# Reshaping a minibinder for liver-type fatty acid-binding protein

Liver-type fatty acid-binding protein is a small carrier that holds fatty acids inside a β-barrel capped by two short helices. The site in question spans those helices, from Phe18 to Gly32, and the neighboring strands and loops around Tyr54, Val74 and Phe94. It mixes hydrophobic side chains with exposed backbone and charged residues such as Lys31 and Lys77.

Target sequence: MSYTGKYEVETQENYDAFLKTIGIPDETIEKGRNFKLVTEVVQNGNDFTWNQIYPGHTVTNKFTIGQESEMETVSGKKFKTTVRLENGKLVVNFENYQHTTEIVDGKLVETSVAGGVTLKKTSKRLA

The binder is an 88-residue helical miniprotein. Its first and third helices make most of the starting contacts, while the second reaches the target's Gly23–Pro25 loop.

Starting binder: SEEEKEVFKVLMEQGDILEKKLIEEFAKAKEEEPKEIYKKLMKDFREKAFNILKDKFDEKEIKEMLDMYRANAFPMIAINAINYKKSQ

Structure prediction before any mutation:
Amino acid sequence: MSYTGKYEVETQENYDAFLKTIGIPDETIEKGRNFKLVTEVVQNGNDFTWNQIYPGHTVTNKFTIGQESEMETVSGKKFKTTVRLENGKLVVNFENYQHTTEIVDGKLVETSVAGGVTLKKTSKRLA
Amino acid sequence: SEEEKEVFKVLMEQGDILEKKLIEEFAKAKEEEPKEIYKKLMKDFREKAFNILKDKFDEKEIKEMLDMYRANAFPMIAINAINYKKSQ
């Protein structure tokens, strides 16, 4: 209920620094800066359906808070993780990587931390 | 669109090859920085994907989808390769 909605990326903080920290070349960073991902979330209690909509491909991840789930990246890579709800935030920990998600003023705010650098992505609500 | 689905499929296939090469190169790397490894392999990825797609799809749209894919898929590919090396 609190996460249910459709969102589109509007701002990203530390995009260049974050990608540089994990080793992504400057040309790739520049060419990818303006993509506006659409995310659609359906939440029923602790059960989530999380859709990331790319041109020609939607990545769908279903998970339940506190239960190990198989997740899929946009590249089709599968991994297992447990999504936790901590202080109203969805938290995913992976070696050398942490992702948190929360709703702030009706917007989807995602934080990715790797190598001591934080990328913050804010997505406006479309519906 | 069916066109975008076909392009995305090629990008995913080449991206999987890229990830495997990154893991292999990280295992061999002694002094080369991660950025230089990525630069070399990202160039190869872009050239191979473009050559597969160029005869069937519009060049501008291929480049736009390549840019989108690299920005959104490659960070996690990189993190996975780094984590695999540490688990060795």

Every structure and binding effect here, however believable, is computed rather than measured. In each round, a script makes substitutions in the current lead, the best binder so far, and the result is compared with that lead.

## Round 1: threonine in place of Lys5, tyrosine in place of Lys35

Lys5, in the binder's first helix, rests against the target's Gly56. Lys35, in the second, only grazes the target's Gly23.

The variant ranks about the same, so the starting design remains the lead. Thr5 hydrogen-bonds to the backbone of Gly56 and Tyr35 settles against Gly23, but the binder's Arg70 loses its packing with the target's Thr28. The gains and losses may simply cancel.

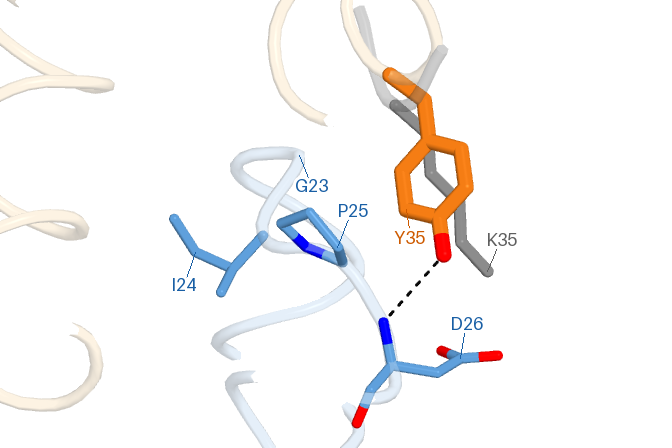
Tyrosine in place of Lys35 near target residues Gly23, Ile24, Pro25 and Asp26, with the old side chain gray, the new one orange and the target blue. Only one of the repeated predictions is pictured each time, with dashes for its possible hydrogen bonds; the description keeps to bonds found in a majority of the models.

## Round 2: tyrosine in place of Glu4

Glu4, near the start of the first helix, leans on the target's Pro55.

This substitution underperforms in silico and is dropped. Aromatic rings often stack well on proline, but the variant cannot be placed reliably on the target, so no contacts are available to explain the loss.

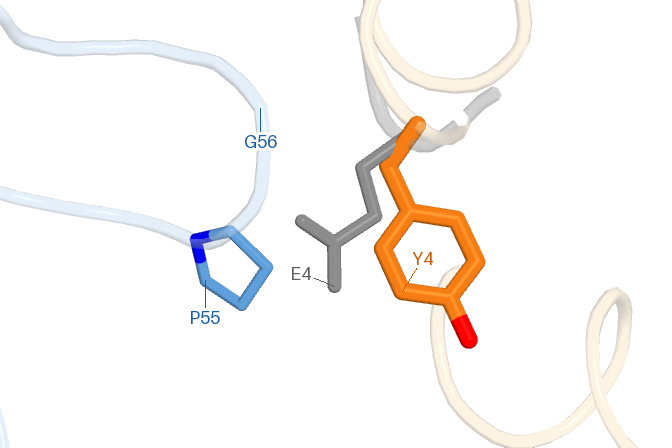
Tyrosine in place of Glu4, with the target's Pro55 and Gly56.

## Round 3: valine in place of Ala71

Ala71, in the third helix, sits against the target's Gly32.

Predicted binding is essentially unchanged, and the lead stays. Valine keeps Gly32 and reaches the target's Lys31, while the binder's Phe8 and Pro75 lose the target's Tyr54 and Ile22, respectively. The extra bulk seems to fit at a cost elsewhere.

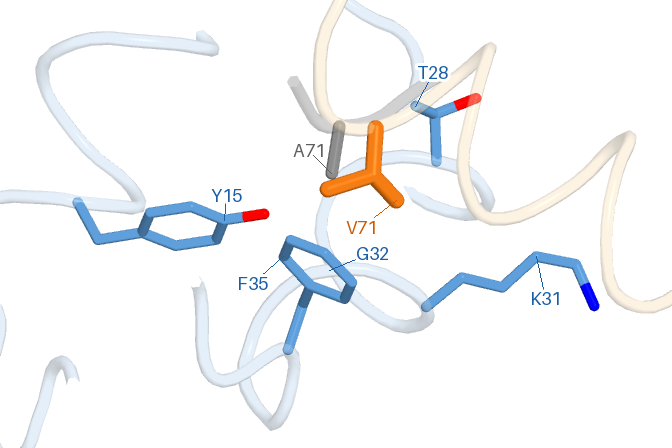
Valine in place of Ala71 among the target's Tyr15, Thr28, Lys31, Gly32 and Phe35.

## Round 4: tyrosine in place of Phe8, alanine in place of Lys35

The binder's Phe8 nestles among the target's Tyr54, His57 and Val74. Its Lys35 lies at the fringe, by the target's Gly23.

The pair ranks worse and is discarded, with no dependable model of the complex. An added hydroxyl could be awkward in the snug space around Phe8, though the alanine may also contribute.

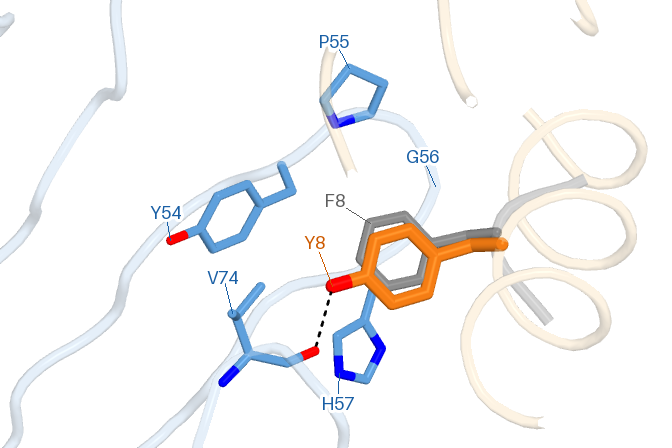
Tyrosine in place of Phe8, with the target's Tyr54, Pro55, Gly56, His57 and Val74.

## Round 5: phenylalanine in place of Tyr69

Tyr69, in the third helix, lies against the target's Ser75.

The ranking holds level, leaving the lead as it is. Phenylalanine keeps the contact, and the binder's Met12 now meets Ser75 too. The hydroxyl appears dispensable in this design.

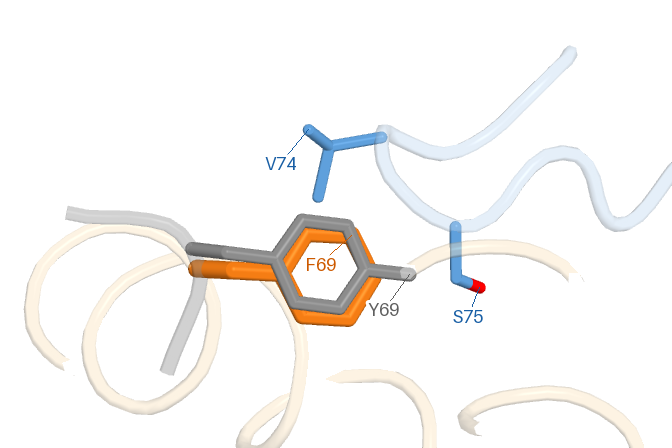
Phenylalanine in place of Tyr69 beside the target's Val74 and Ser75.

## Round 6: aspartate in place of Glu19

Glu19, in the first helix, lies along the target's Lys77 and forms a salt bridge with it.

The result is a large predicted loss, and glutamate stays. No trustworthy arrangement emerges. Aspartate keeps the charge but is one carbon shorter and less favorable in helices, so reach or helix stability may be the problem.

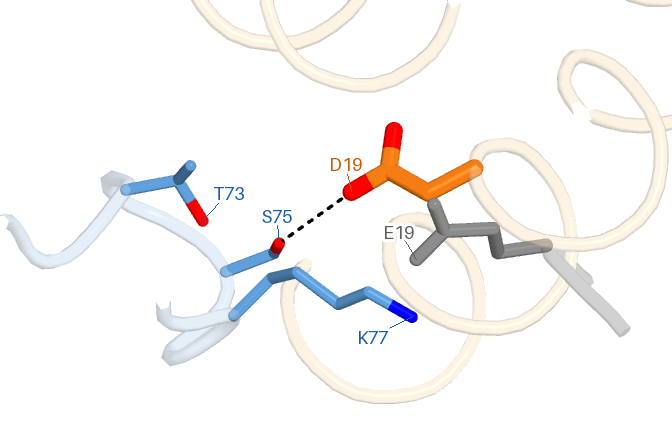
Aspartate in place of Glu19, with the target's Thr73, Ser75 and Lys77.

## Round 7: phenylalanine in place of Pro34

Pro34 belongs to the binder's second helix and makes no consistent contact with the target.

This variant ranks far better and becomes the current lead. Phe34 has no lasting target contact either, yet the binder repositions. Its Lys39, Asp67 and Pro75 pick up the target's Gly23, Thr28 and Tyr15, respectively, while some contacts go, including Glu19's packing against the target's Lys77. The effect is probably indirect: proline lacks a backbone hydrogen-bond donor, and replacing it could change how the helix sits.

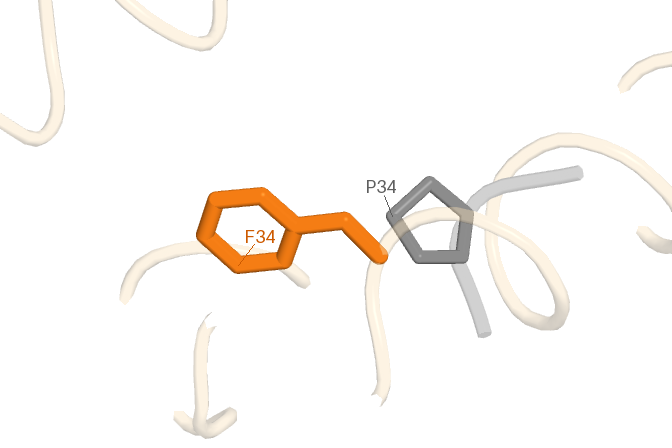
Phenylalanine in place of Pro34, with no target residue close enough to be drawn.

## Round 8: phenylalanine in place of Tyr69, alanine in place of Asn72, valine in place of Ala78

All three sit in the third helix. Tyr69 now just brushes the target's Val74 and Ser75, Asn72 meets its Tyr54, and Ala78 meets its Phe18.

Together they are predicted to weaken binding and are not kept. On the target, Phe69 contacts Ser75, Ala72 contacts Tyr54 and Val74, and Val78 trades Phe18 for Ile22 and Ile24. The binder moves, and its second helix gives up contacts with the target's Thr21, Ile22 and Gly23. That may be the cost, but no single substitution can be blamed.

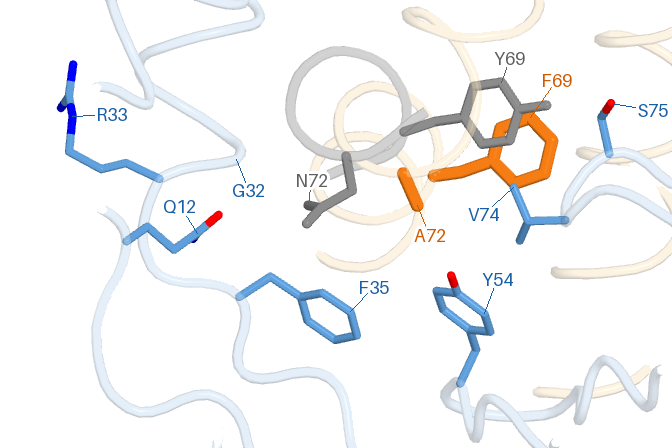
Alanine in place of Asn72 and phenylalanine in place of Tyr69, with the target's Gln12, Gly32, Arg33, Phe35, Tyr54, Val74 and Ser75.

## Round 9: phenylalanine in place of Asn80

Asn80, late in the third helix, makes glancing contact with the target's Thr73 and Lys77.

The variant ranks worse, so the lead is unchanged. The ring fits against the target's Thr73, Lys77, Phe79 and Phe94, but the binder shifts and loses the same second-helix contacts as in round 8. In this lead, a better local fit seems to come at the expense of overall seating.

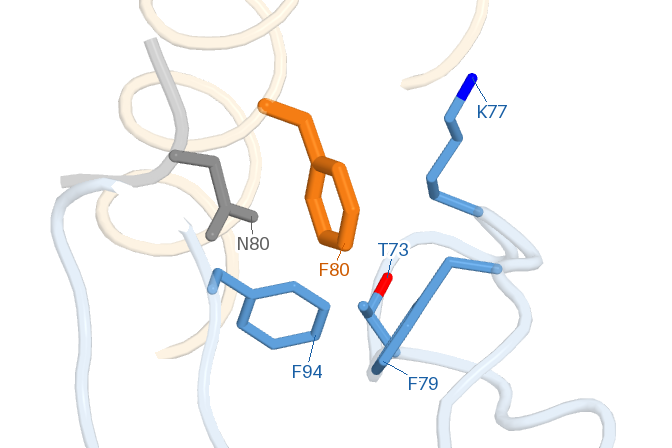
Phenylalanine in place of Asn80, with the target's Thr73, Lys77, Phe79 and Phe94.

## Round 10: leucine in place of Met68, asparagine in place of Arg70, tryptophan in place of Ala73

In the third helix, Met68 presses against the target's Phe35 and Pro55. Arg70 skims the target's Leu19, Ile24 and Thr28, and Ala73 its Val74.

The trio underperforms badly in silico and is dropped, without a reliable bound structure. Branching at 68, a poor helix former at 70 or crowding at 73 could each be responsible.

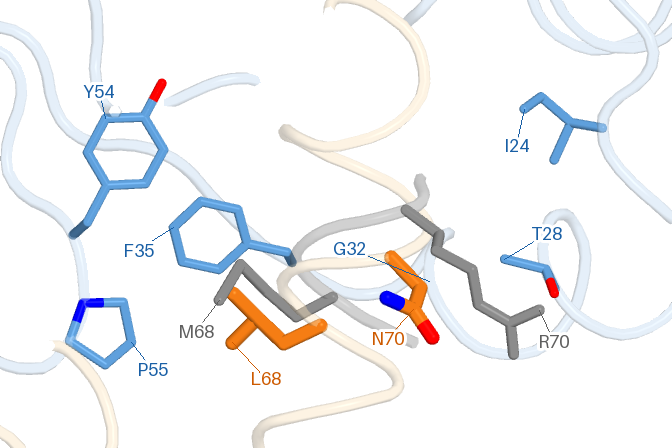
Leucine in place of Met68 and asparagine in place of Arg70, with the target's Ile24, Thr28, Gly32, Phe35, Tyr54 and Pro55.

## Round 11: serine in place of Met68

Here the binder's Met68, which spans the target's Phe35 and Pro55, changes alone.

Binding is predicted to weaken sharply, and methionine stays. Serine retains Pro55 but loses Phe35. The binder slips, breaking first-helix contacts with the target's Tyr54, Pro55 and Gly56. Methionine's long, flexible, nonpolar chain probably fills space that serine cannot, steadying its neighbors too.

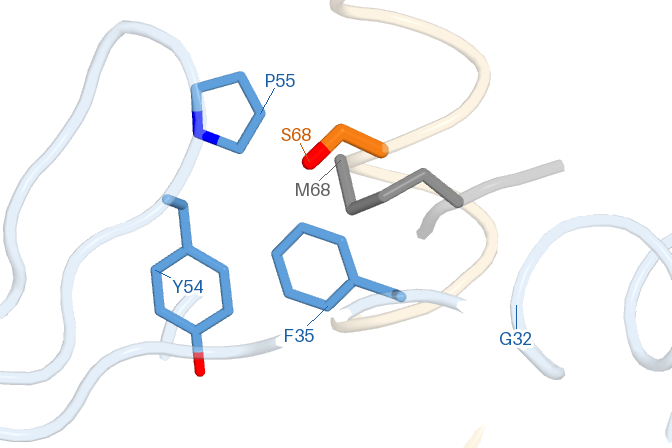
Serine in place of Met68, with the target's Gly32, Phe35, Tyr54 and Pro55.

## Round 12: threonine in place of Lys35, leucine in place of Tyr69

In the current lead, Lys35 rests on the target's Thr21, and Tyr69 lightly touches its Val74 and Ser75.

The combination is a predicted loss and is set aside. Thr35 hydrogen-bonds to the backbone of Thr21 and meets the target's Ile22, but Leu69 finds no regular partner. The binder's Phe8 and Met42 also lose the target's Val74 and Ile24, respectively. New hydrogen bonds apparently fail to repay the lost packing.

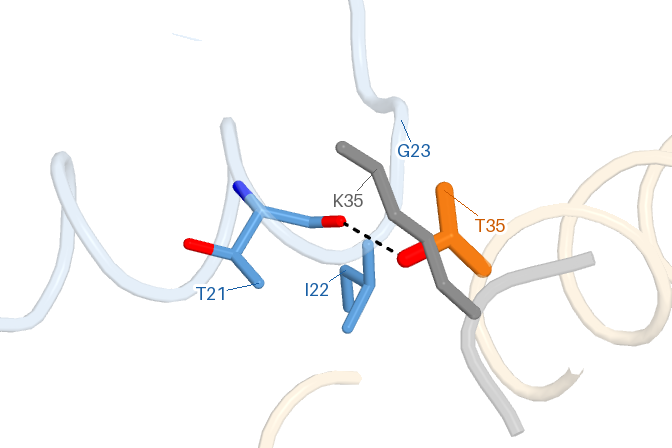
Threonine in place of Lys35 near the target's Thr21, Ile22 and Gly23.

## Round 13: tyrosine in place of Glu4, glutamine in place of Met42, valine in place of Ala71

Each helix contributes one position. Glu4 touches the target's Pro55, Met42 its Ile24, and Ala71 its Gly32.

The set brings a large predicted gain and becomes the current lead. On the target, Tyr4 lies against Pro55, while Gln42 keeps Ile24 and adds a hydrogen bond to the Gly23 backbone. Val71 fits among Leu19, Thr28, Ile29 and Gly32.

Glutamine plausibly suits a loop offering both backbone and hydrophobic surface, and valine a nonpolar nook between helices. Yet on the starting design, Tyr4 alone ranks worse and Val71 alone is neutral. The gain may depend on Gln42, the combination, or the seating that comes with Phe34.

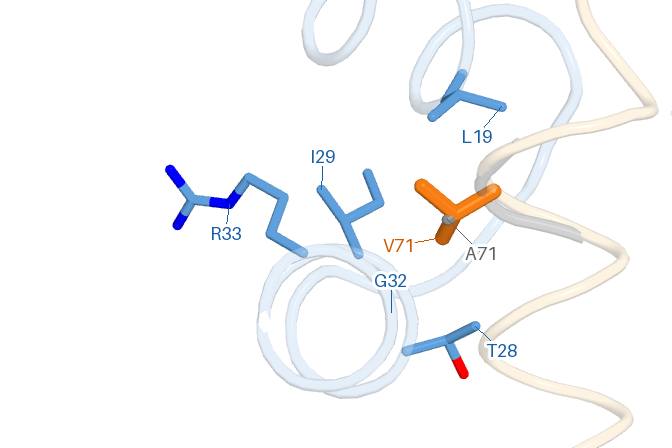
Valine in place of Ala71 among the target's Leu19, Thr28, Ile29, Gly32 and Arg33.

## Round 14: glutamine in place of Lys39, serine in place of Asp67

Lys39, in the second helix, contacts the target's Gly23. Asp67, in the third, contacts its Thr28 and Lys31.

The variant ties with the lead and is not adopted. Gln39 keeps Gly23, and Ser67 keeps Lys31 but loses Thr28. Neither charge appears essential.

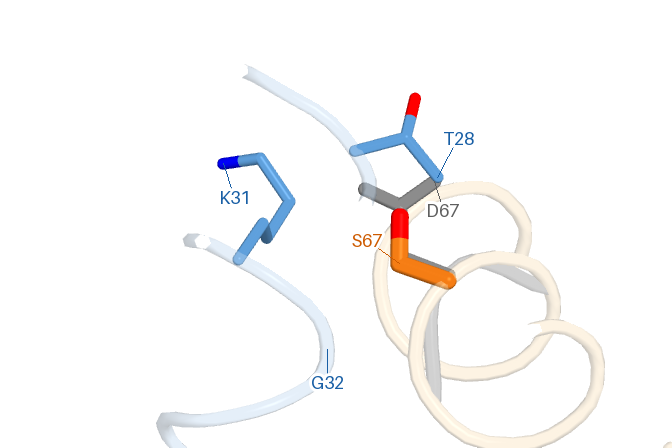
Serine in place of Asp67, with the target's Thr28, Lys31 and Gly32.

## Round 15: serine in place of Asp67, leucine in place of Arg70

Asp67 meets the target's Thr28 and Lys31. One helical turn along, Arg70 lies against the target's Ile24.

This pair outperforms the lead in silico and replaces it. Ser67 holds both of aspartate's contacts, and Leu70 rests on Thr28. The binder's Gln42 switches its backbone hydrogen bond from the target's Gly23 to Ile22, which the binder's Pro75 now touches as well. A compact nonpolar residue may suit this surface better than arginine. Round 14 hints that serine is not enough, but leucine is never tested alone.

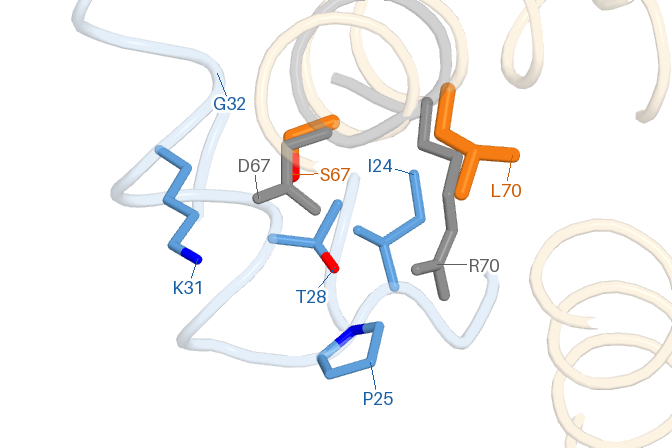
Serine in place of Asp67 and leucine in place of Arg70, with the target's Ile24, Pro25, Thr28, Lys31 and Gly32.

## Round 16: glutamine in place of Lys39, valine in place of Ile79, phenylalanine in place of Asn80

The binder's Lys39 touches the target's Gly23, Ile79 sits against its Tyr97, and Asn80 grazes its Lys77.

There is no clear predicted change, so the lead stands. On the target, Gln39 keeps Gly23, Val79 meets Phe94 instead of Tyr97, and Phe80 contacts Lys77, Phe79 and Phe94. The binder's Asp16 loses its salt bridge to Lys77, perhaps offsetting the added packing.

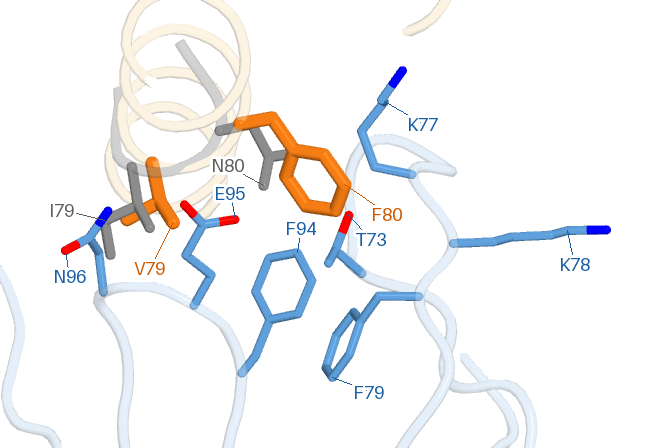
Valine in place of Ile79 and phenylalanine in place of Asn80, with the target's Thr73, Lys77, Lys78, Phe79, Phe94, Glu95 and Asn96.

## The resulting design

The best design comes from round 15 and carries Tyr4, Phe34, Gln42, Ser67, Leu70 and Val71. It ranks far better than the start, and its interface is confidently predicted.

Final binder: SEEYKEVFKVLMEQGDILEKKLIEEFAKAKEEEFKEIYKKLQKDFREKAFNILKDKFDEKEIKEMLSMYLVNAFPMIAINAINYKKSQ

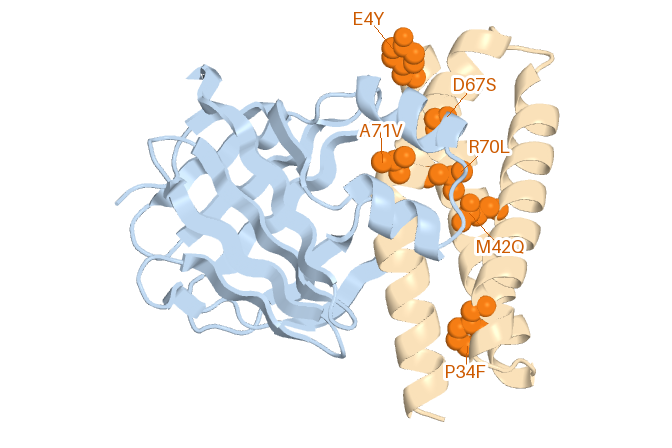
The whole final complex, with the target pale blue, the binder pale orange and side chains that differ from the start as orange spheres.

## What this target wants from a binder

The predictions favor a largely nonpolar third helix. Its Met68 covers the target's Phe35, Tyr54 and Pro55. Leu70, Val71, Phe74 and Pro75 meet the target's helical cap, while Met76 and Ile79 cover the patch formed by the target's Phe94 and Tyr97. From the first helix, Phe8 sits among the target's Tyr54, His57 and Val74.

Polar groups are favored around this core: binder Asp16 and Glu19 beside the target's Lys77, Gln42 at the backbone of its Ile22–Gly23 turn, and Asn83 at its Glu95 and Asn96. Binder positions 39 and 67 appear to tolerate neutral polar side chains. Away from the contact surface, phenylalanine is strongly preferred to proline at 34.

The predictions argue against shortening Glu19 or swapping Met68 for a small polar residue. They also discourage adding contacts that unseat others, as phenylalanine at 80 does. Tyr4 and Val71 are favored only in combination with other changes, so each substitution needs to be judged in the design that will carry it.